Our target was microsomal glutathione S-transferase 3 from Agaricaceae, or possibly one domain of it.

The target sequence: MPATFTIPDDYHYVIASLSLPALVCWWQVLTVIKWRARAKIDYPQMYADRAQIEANKNAHIFNCAQHAQQRMENSSTAITGLEYPILAASVCTFWTLARIPYTLGYLTGDPSKRTQYGAAPGFGCNMIFAPIALFVAGKRLYEAKC

The starting minibinder: PSEKEYAYLLIYLALKLAKNAALDLADMSDDEELAKKLFEFFYDIADALVDEDAKEMKERLEELKEETMEEIEEIYEEKKEEEARR

Predicted complex (target, then binder):
């Protein structure tokens, strides 16, 4: 039986909310480019090695910026929004706003500041979405067997 | 895609969300094993939902698990190095 993707009436909220991660991701890309230049790390190297960090301390901050950028994830918002558009848009918005202080905490290079500024809101959002996605998947598998 | 294939895609996406939760927990906590156990909880549920004969999806789930465990370990390794520089 083929899958059916019905676009809910409120899905425009999901689309609008996805613009926020795009803007934050754009800022993170520019931040990575800035610290790559300061660290003299040539593209396409994603992470500075130990020797590069010891030669140029800006390479440590470059690695921190890359880690923060690599933890952006948006695909689940679009899929979860097919079932719960208002919830998906709301959680996406809050998660994205929390990623700003999270990234700034990473840029300090101090692990305690990452903990202090933004990881908790991101953790909370993902702990809401993951069970919902599993519930939706399990419900669809159960209905397919009936 | 079939309804079963769509459900498997949702399971995979749910596990990616659990990965992000485990990575955020790794940032917040010094307990590496807690972050790994959080991901394994969701992985075990996801693996139980996917039929044994869906070999491609089983392989994708296992690859995601291995990738996640490596990324958790990398976070704690990076934390130790950052502390040593202080």
């Amino acid at each position: 039986m083929p899958a059916t993707f019905t676009i809910p009436d409120d899905y425009h909220y999901v689309i609008a909310s996805l613009s926020l991660p795009a803007l934050v991701c754009w800022w993170q890309v520019l931040t990575v480019i800035k610290w790559r230049a300061r660290a003299k790390i040539d593209y396409p190297q994603m992470y500075a090695d130990r020797a590069q960090i010891e030669a140029n301390k800006n390479a440590h901050i470059f690695n921190c910026a890359q880690h923060a950028q690599q933890r952006m994830e948006n695909s689940s918002t679009a899929i979860t929004g097919l079932e719960y558009p208002i919830l998906a848009a709301s959680v996406c918005t809050f998660w994205t706003l929390a990623r700003i202080p999270y990234t700034l905490g990473y840029l300090t290079g101090d692990p305690s500041k990452r903990t202090q500024y933004g990881a908790a809101p991101g953790f909370g959002c993902n702990m809401i979405f993951a069970p919902i996605a599993l519930f939706v998947a399990g419900k669809r598998l159960y209905e397919a067997k009936c | 895609p079939s309804e079963k294939e769509y459900a498997y895609l949702l399971i995979y996406l749910a596990l990616k969300l659990a990965k992000n939760a485990a990575l955020d927990l790794a940032d917040m906590s010094d307990d590496e094993e807690l972050a790994k156990k959080l991901f394994e909880f969701f992985y075990d549920i996801a693996d139980a939902l996917v039929d044994e004969d869906a070999k491609e999806m089983k392989e994708r789930l296992e690859e995601l698990k291995e990738e996640t465990m490596e990324e958790i370990e990398e976070i704690y390794e990076e934390k130790k190095e950052e502390e040593a520089r202080r």

Every structure and every effect on binding here was computed, and none was measured.

We began with D24E+L38I, and once these mutations were made, the binder was predicted to grip the target more tightly than the starting design did. In the binder's first helix, Glu24 kept aspartate's salt bridge to target Arg99 and its hydrogen bond to the Phe123 backbone. The longer side chain also reached Tyr102 and Ala119 and hydrogen-bonded to Asn126. In the second helix, Ile38 only grazed target Met127, where leucine had packed against both Met127 and Phe123. Glutamate's reach was the likelier benefit, though this step could not separate the mutations. The pair became the current lead.

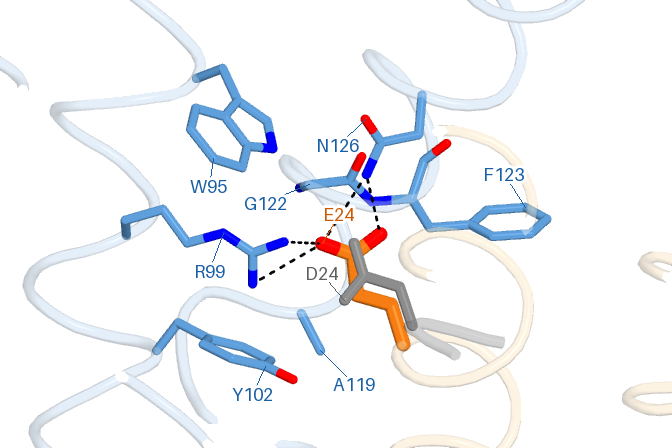
D24E near target Arg99, Phe123 and Asn126, with the old side chain gray, the new one orange and target residues blue. Each close-up shows one of several predicted models, with close polar atoms joined by dashes; the description keeps to bonds found in a majority of the models.

Next came E3P, and the computed verdict was destabilizing for binding. Binder Glu3 had formed a salt bridge with target Arg140 and a backbone hydrogen bond with Met1. Proline, which has neither a charge nor a backbone NH, held no lasting contact, and neighboring Pro1 lost its bond to target Ala3. That probably loosened the pairing of the chain ends.

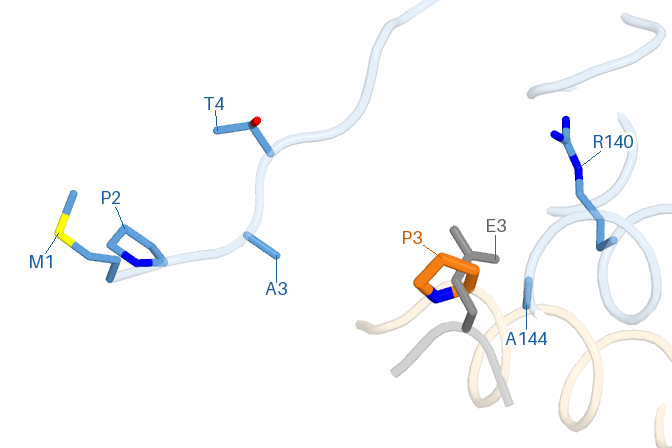
E3P beside target Met1, Ala3 and Arg140.

The Y8L+E81D variant seemed, in the model, to bind less strongly than the current lead. Binder Tyr8 had rested against target Leu141, and the smaller leucine lost that contact. In the third helix, Asp81 kept the salt bridge to target Arg50. This pointed toward the missing ring, but neither mutation was tested alone.

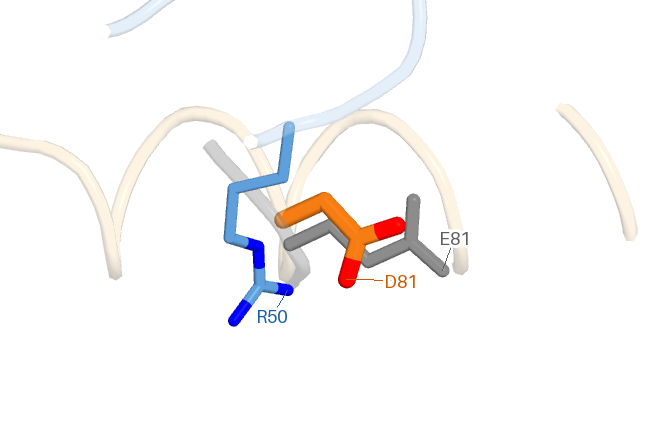
E81D and target Arg50, with the old binder laid onto the new pose.

Against the target, L10Q was predicted to perform far better than the current lead. Leucine at this first-helix position had packed against target Ile79, Val136 and Ala137, and glutamine kept Ile79 and Ala137. Nearby, binder Ala7 gained contact with target Arg140, and Glu3 bonded to the target's Thr4 backbone. A polar amide may suit a site so near an arginine, but these modest shifts did not explain so large a gain. L10Q was carried forward.

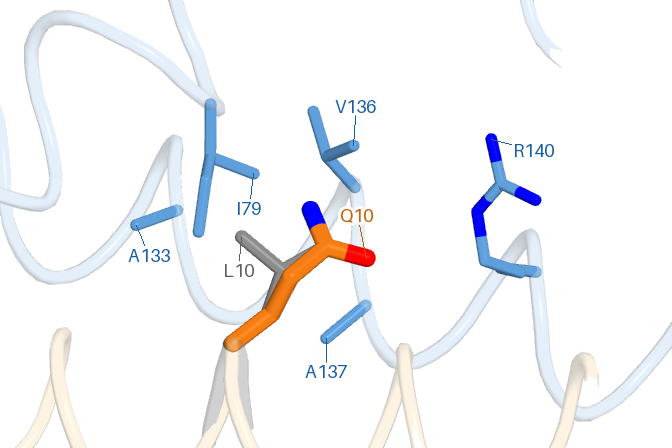
L10Q among target Ile79, Val136, Ala137 and Arg140.

Think of the following step, K79Y, as a large predicted downgrade. In the binder's third helix, lysine and tyrosine both packed against target Pro111, so the local contacts offered little explanation. The rigid ring may have shifted the fit, since distant contacts with target Thr4 and Met127 disappeared.

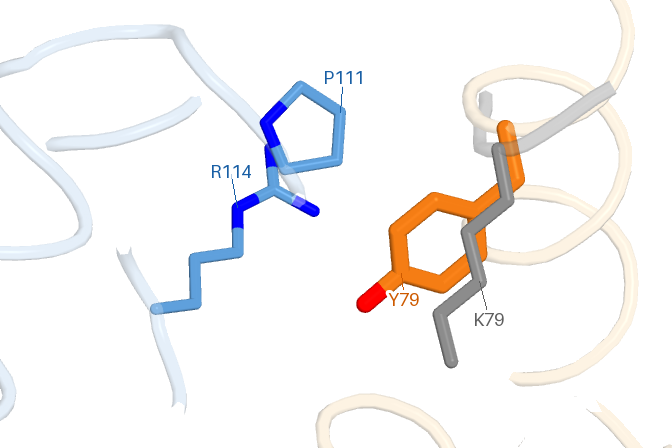
K79Y near target Pro111 and Arg114.

With N20Y in place, the modelled grip was far looser than the current lead's. Binder Asn20 had hydrogen-bonded to the backbone of target Arg71. Tyrosine lay against Arg71 and Glu73 without that bond, while binder Glu71 lost its salt bridge to Arg71 and binder Glu78 let go of target His60. A small amide apparently fitted here better than a ring.

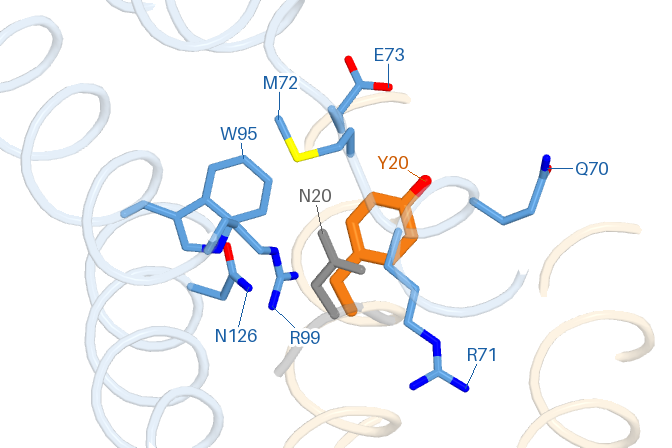
N20Y beside target Arg71 and Glu73.

For L49I+E78A, the predicted verdict was strongly destabilizing. Binder Leu49, in the second helix, had packed against target Gly138, which isoleucine only brushed. Glu78, in the third, had hydrogen-bonded to target His60, packed against Pro111 and formed a salt bridge with Arg114. Alanine did none of this, making it the likelier cause, although the mutations came together.

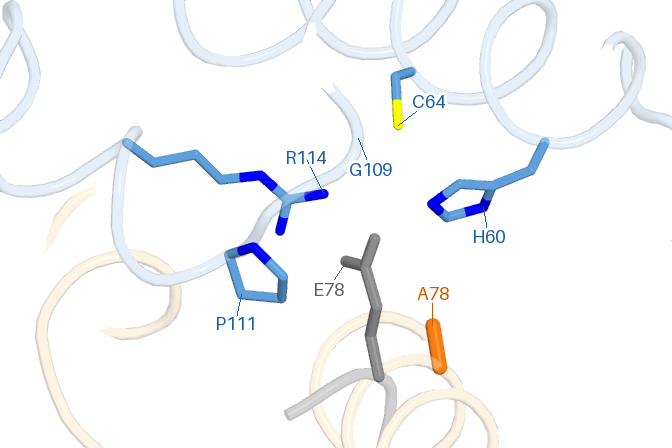
E78A near target His60, Pro111 and Arg114.

It seemed from the prediction that A46Q+E74V bound far less strongly than the current lead. Binder Ala46 had only skimmed target Leu134, and Glu74 had been similarly marginal at target His67. The variant could not be placed reliably, leaving no new contacts to read. Glutamine might have crowded a tight spot, or valine might have weakened the third helix, but both were guesses.

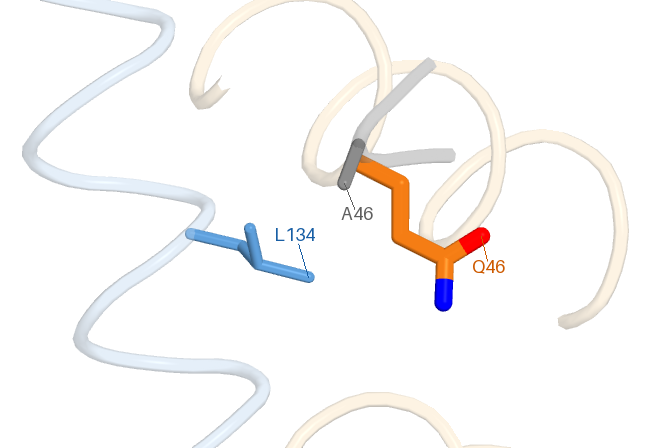
A46Q near target Leu134, with the variant laid onto the earlier design's pose.

The K4R+E24D variant performed worse than the current lead in the computation. At binder position 4, arginine made only glancing contact with target Leu141, as lysine had. Asp24 kept the salt bridge to target Arg99 but lost Gly122 and the hydrogen bond to Asn126. The shorter acid was the more plausible culprit.

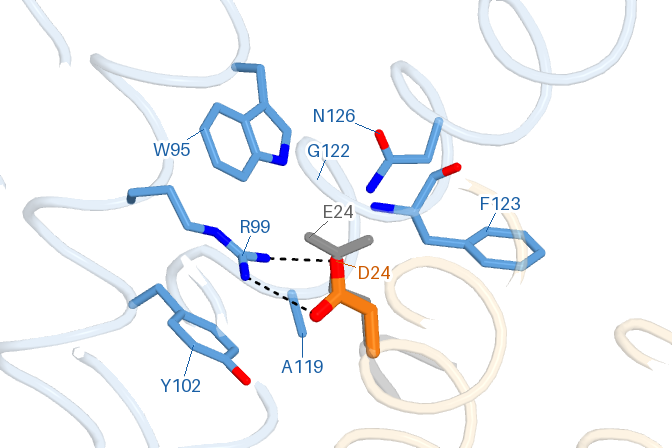
E24D among target Arg99, Gly122, Phe123 and Asn126.

We could think of N20H+M28L as a steep downgrade in predicted binding. Like tyrosine, histidine at binder position 20 lay against target Arg71 and Glu73 and gave up the backbone hydrogen bond. Leu28 kept methionine's packing against target Ala119, Ala120 and Phe123 and added Thr115. The echo of N20Y cast suspicion on histidine, without clearing leucine.

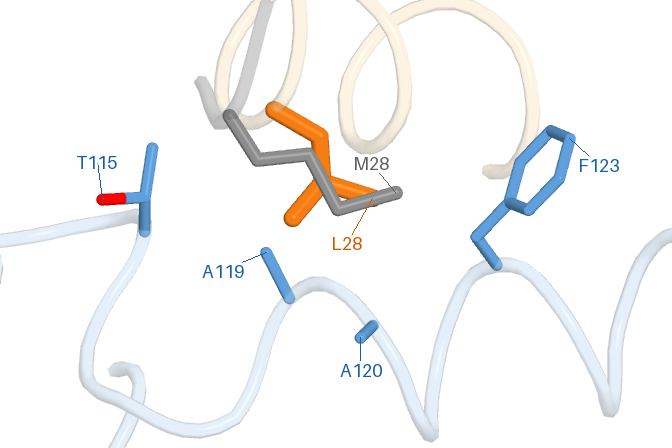
M28L among target Thr115, Ala119, Ala120 and Phe123.

Once S2V was made, the binder was expected to hold the target more loosely than the current lead did. Binder Ser2 had lightly touched target Met1, Pro2 and Ala3, whereas valine found no stable partner. Binder Pro1 and Glu3 also lost bonds, including the salt bridge to target Arg140. Serine often caps the start of a helix, so it may have been positioning those neighbors.

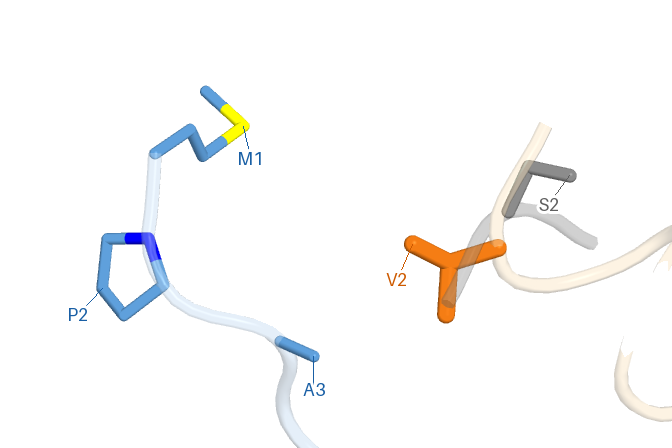
S2V beside target Met1, Pro2 and Ala3.

Then came E78L, computed to be strongly destabilizing for binding. Leucine still packed against target His60, but glutamate's hydrogen bond to it was gone, as were the Pro111 contact and the Arg114 salt bridge. This time position 78 changed alone, and together with the alanine variant it suggested that the site needed the carboxylate more than bulk.

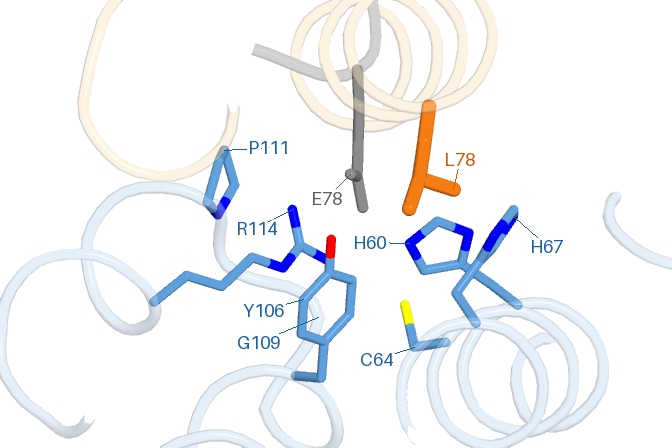
E78L near target His60, Pro111 and Arg114.

The K16I+I75V variant appeared to bind far more weakly than the current lead in the model. Binder Lys16, in the first helix, had packed against target Glu73 and formed a salt bridge with it, while isoleucine hardly reached it. Binder Ile75 had only grazed target Arg71 and Tyr106, and valine grazed just Arg71. The lost charge pair was the clearer change, but the pairing left the cause open.

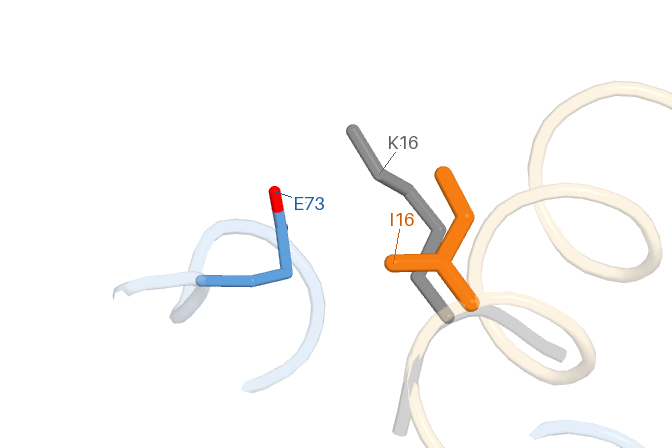
K16I opposite target Glu73.

Against the target, K4V was predicted to do better than the current lead. Lysine, near the start of the binder's first helix, had scarcely met target Leu141, and neither had arginine. Valine packed against it, with no contacts changing elsewhere. A compact hydrophobic side chain presumably suited that leucine better than a long charged one. This variant became the current lead.

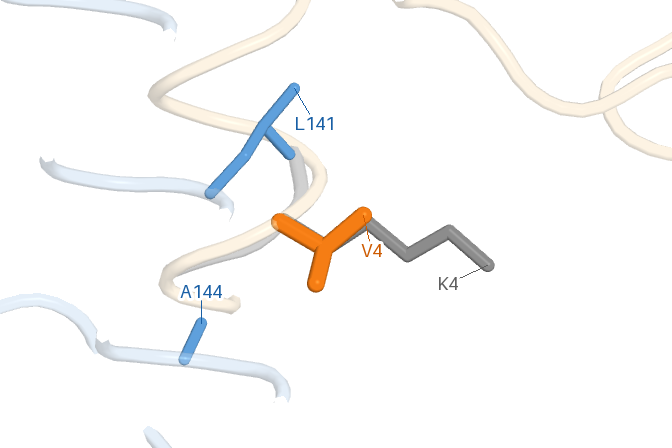
K4V beside target Leu141 and Ala144.

Think of L25F as a major downgrade to modelled binding. Both side chains at this first-helix position packed against target Phe123, so the ring won no new partner. Binder Ile38 moved from target Met127 to Phe123, and Glu24 lost its packing against target Arg99. Crowding was a possible reason, though the contacts did not account for the size of the drop.

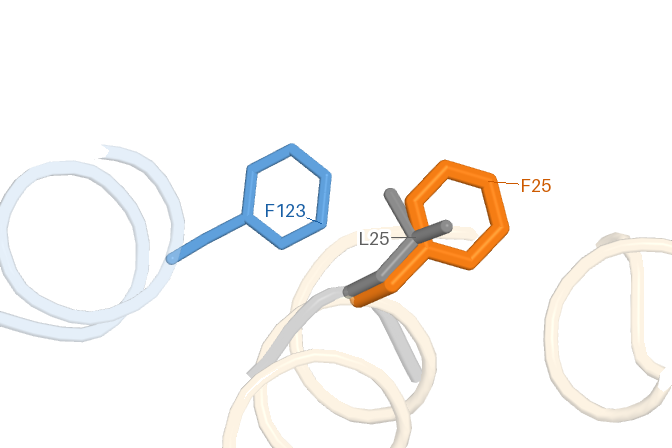
L25F against target Phe123.

After E24K, the predicted grip was far looser than the current lead's. Binder Glu24 had by now been hydrogen-bonding to target Trp95, Asn126 and the Phe123 backbone, alongside its salt bridge to Arg99. With lysine, no trustworthy bound arrangement emerged. Most likely a positive charge facing Arg99 turned attraction into repulsion, and lysine could not accept those hydrogen bonds either.

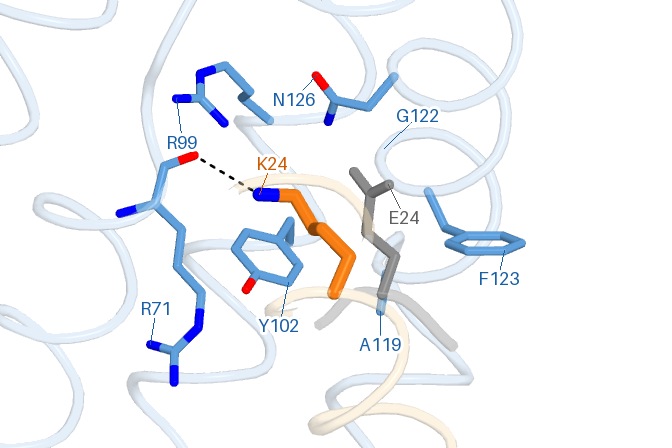
E24K near target Arg99, Phe123 and Asn126.

On K16L, the computed verdict was strongly destabilizing. Leucine kept the packing against target Glu73 but could not form the salt bridge, and binder Glu24 lost its bond to target Trp95. Since position 16 changed alone, and the isoleucine variant had fared similarly, the positive charge was probably what mattered.

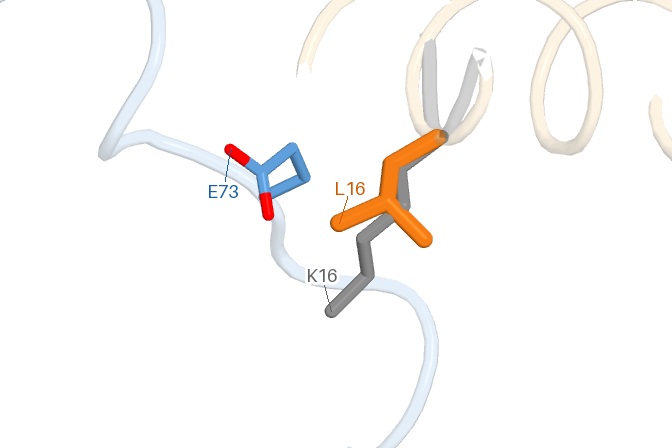
K16L opposite target Glu73.

It seemed that R86E, as modelled, bound about as strongly as the current lead. The binder's terminal Arg86 had formed a salt bridge with target Asp110 and a hydrogen bond with Ser112, and glutamate kept neither. Bonds made by an exposed, mobile chain end may be worth little. The current lead kept its arginine.

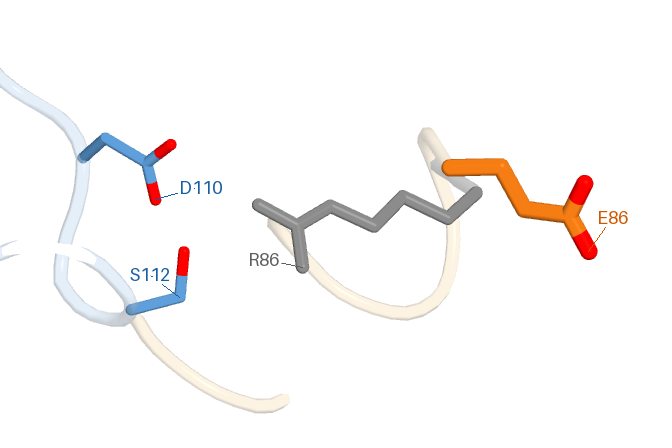
R86E near target Asp110 and Ser112.

On its own, E24D was predicted to perform worse against the target than the current lead. Aspartate kept the salt bridge to target Arg99 and the bond to the Phe123 backbone, but lost the hydrogen bonds to Trp95 and Asn126. With the charge unchanged, this supported the idea that glutamate's extra reach had helped in the first step.

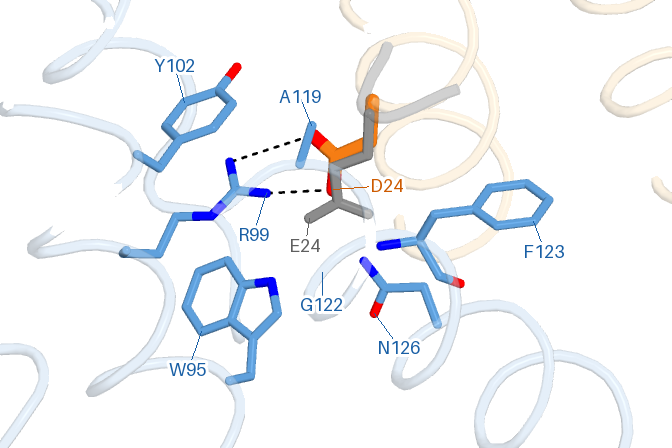
E24D among target Trp95, Arg99, Phe123 and Asn126.

The best design overall carried K4V+L10Q+D24E+L38I. It had a confidently modelled interface and was predicted to bind far better than the starting design.

Its sequence: PSEVEYAYLQIYLALKLAKNAALELADMSDDEELAKKIFEFFYDIADALVDEDAKEMKERLEELKEETMEEIEEIYEEKKEEEARR

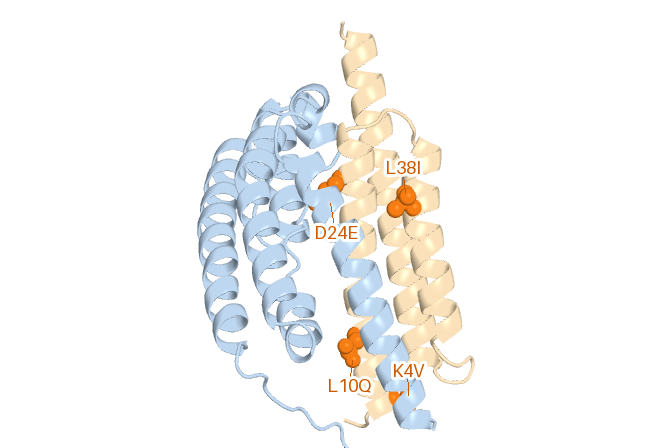
The final complex, with the target pale blue, the binder pale orange and the side chains that differ from the start as orange spheres.

So what did this target want? The predictions favored well-placed polar side chains, above all a glutamate at binder position 24, long enough to reach target Trp95 and Asn126 while pairing with Arg99. They also favored Lys16 opposite target Glu73, Glu78 beside target His60 and Arg114, and a small amide at position 20 for the target's Arg71 backbone. Glutamine was much preferred at position 10, and in the final model it hydrogen-bonded to target Arg140. At the binder's N-terminus, Ser2 and Glu3 were worth keeping.

Hydrophobic packing supplied much of the rest. Binder Val4 and Tyr8 met target Leu141, Leu25 and Met28 met target Phe123, and Ile38 met target Met127. Binder Leu17 and Phe42, never varied, covered the target helix around Ala130.

The predictions argued against aromatic rings at binder positions 20, 25 and 79, against trading the charges at 16 and 78 for hydrophobic side chains, and against shortening or reversing the acid at 24. The charge at position 86 made little predicted difference.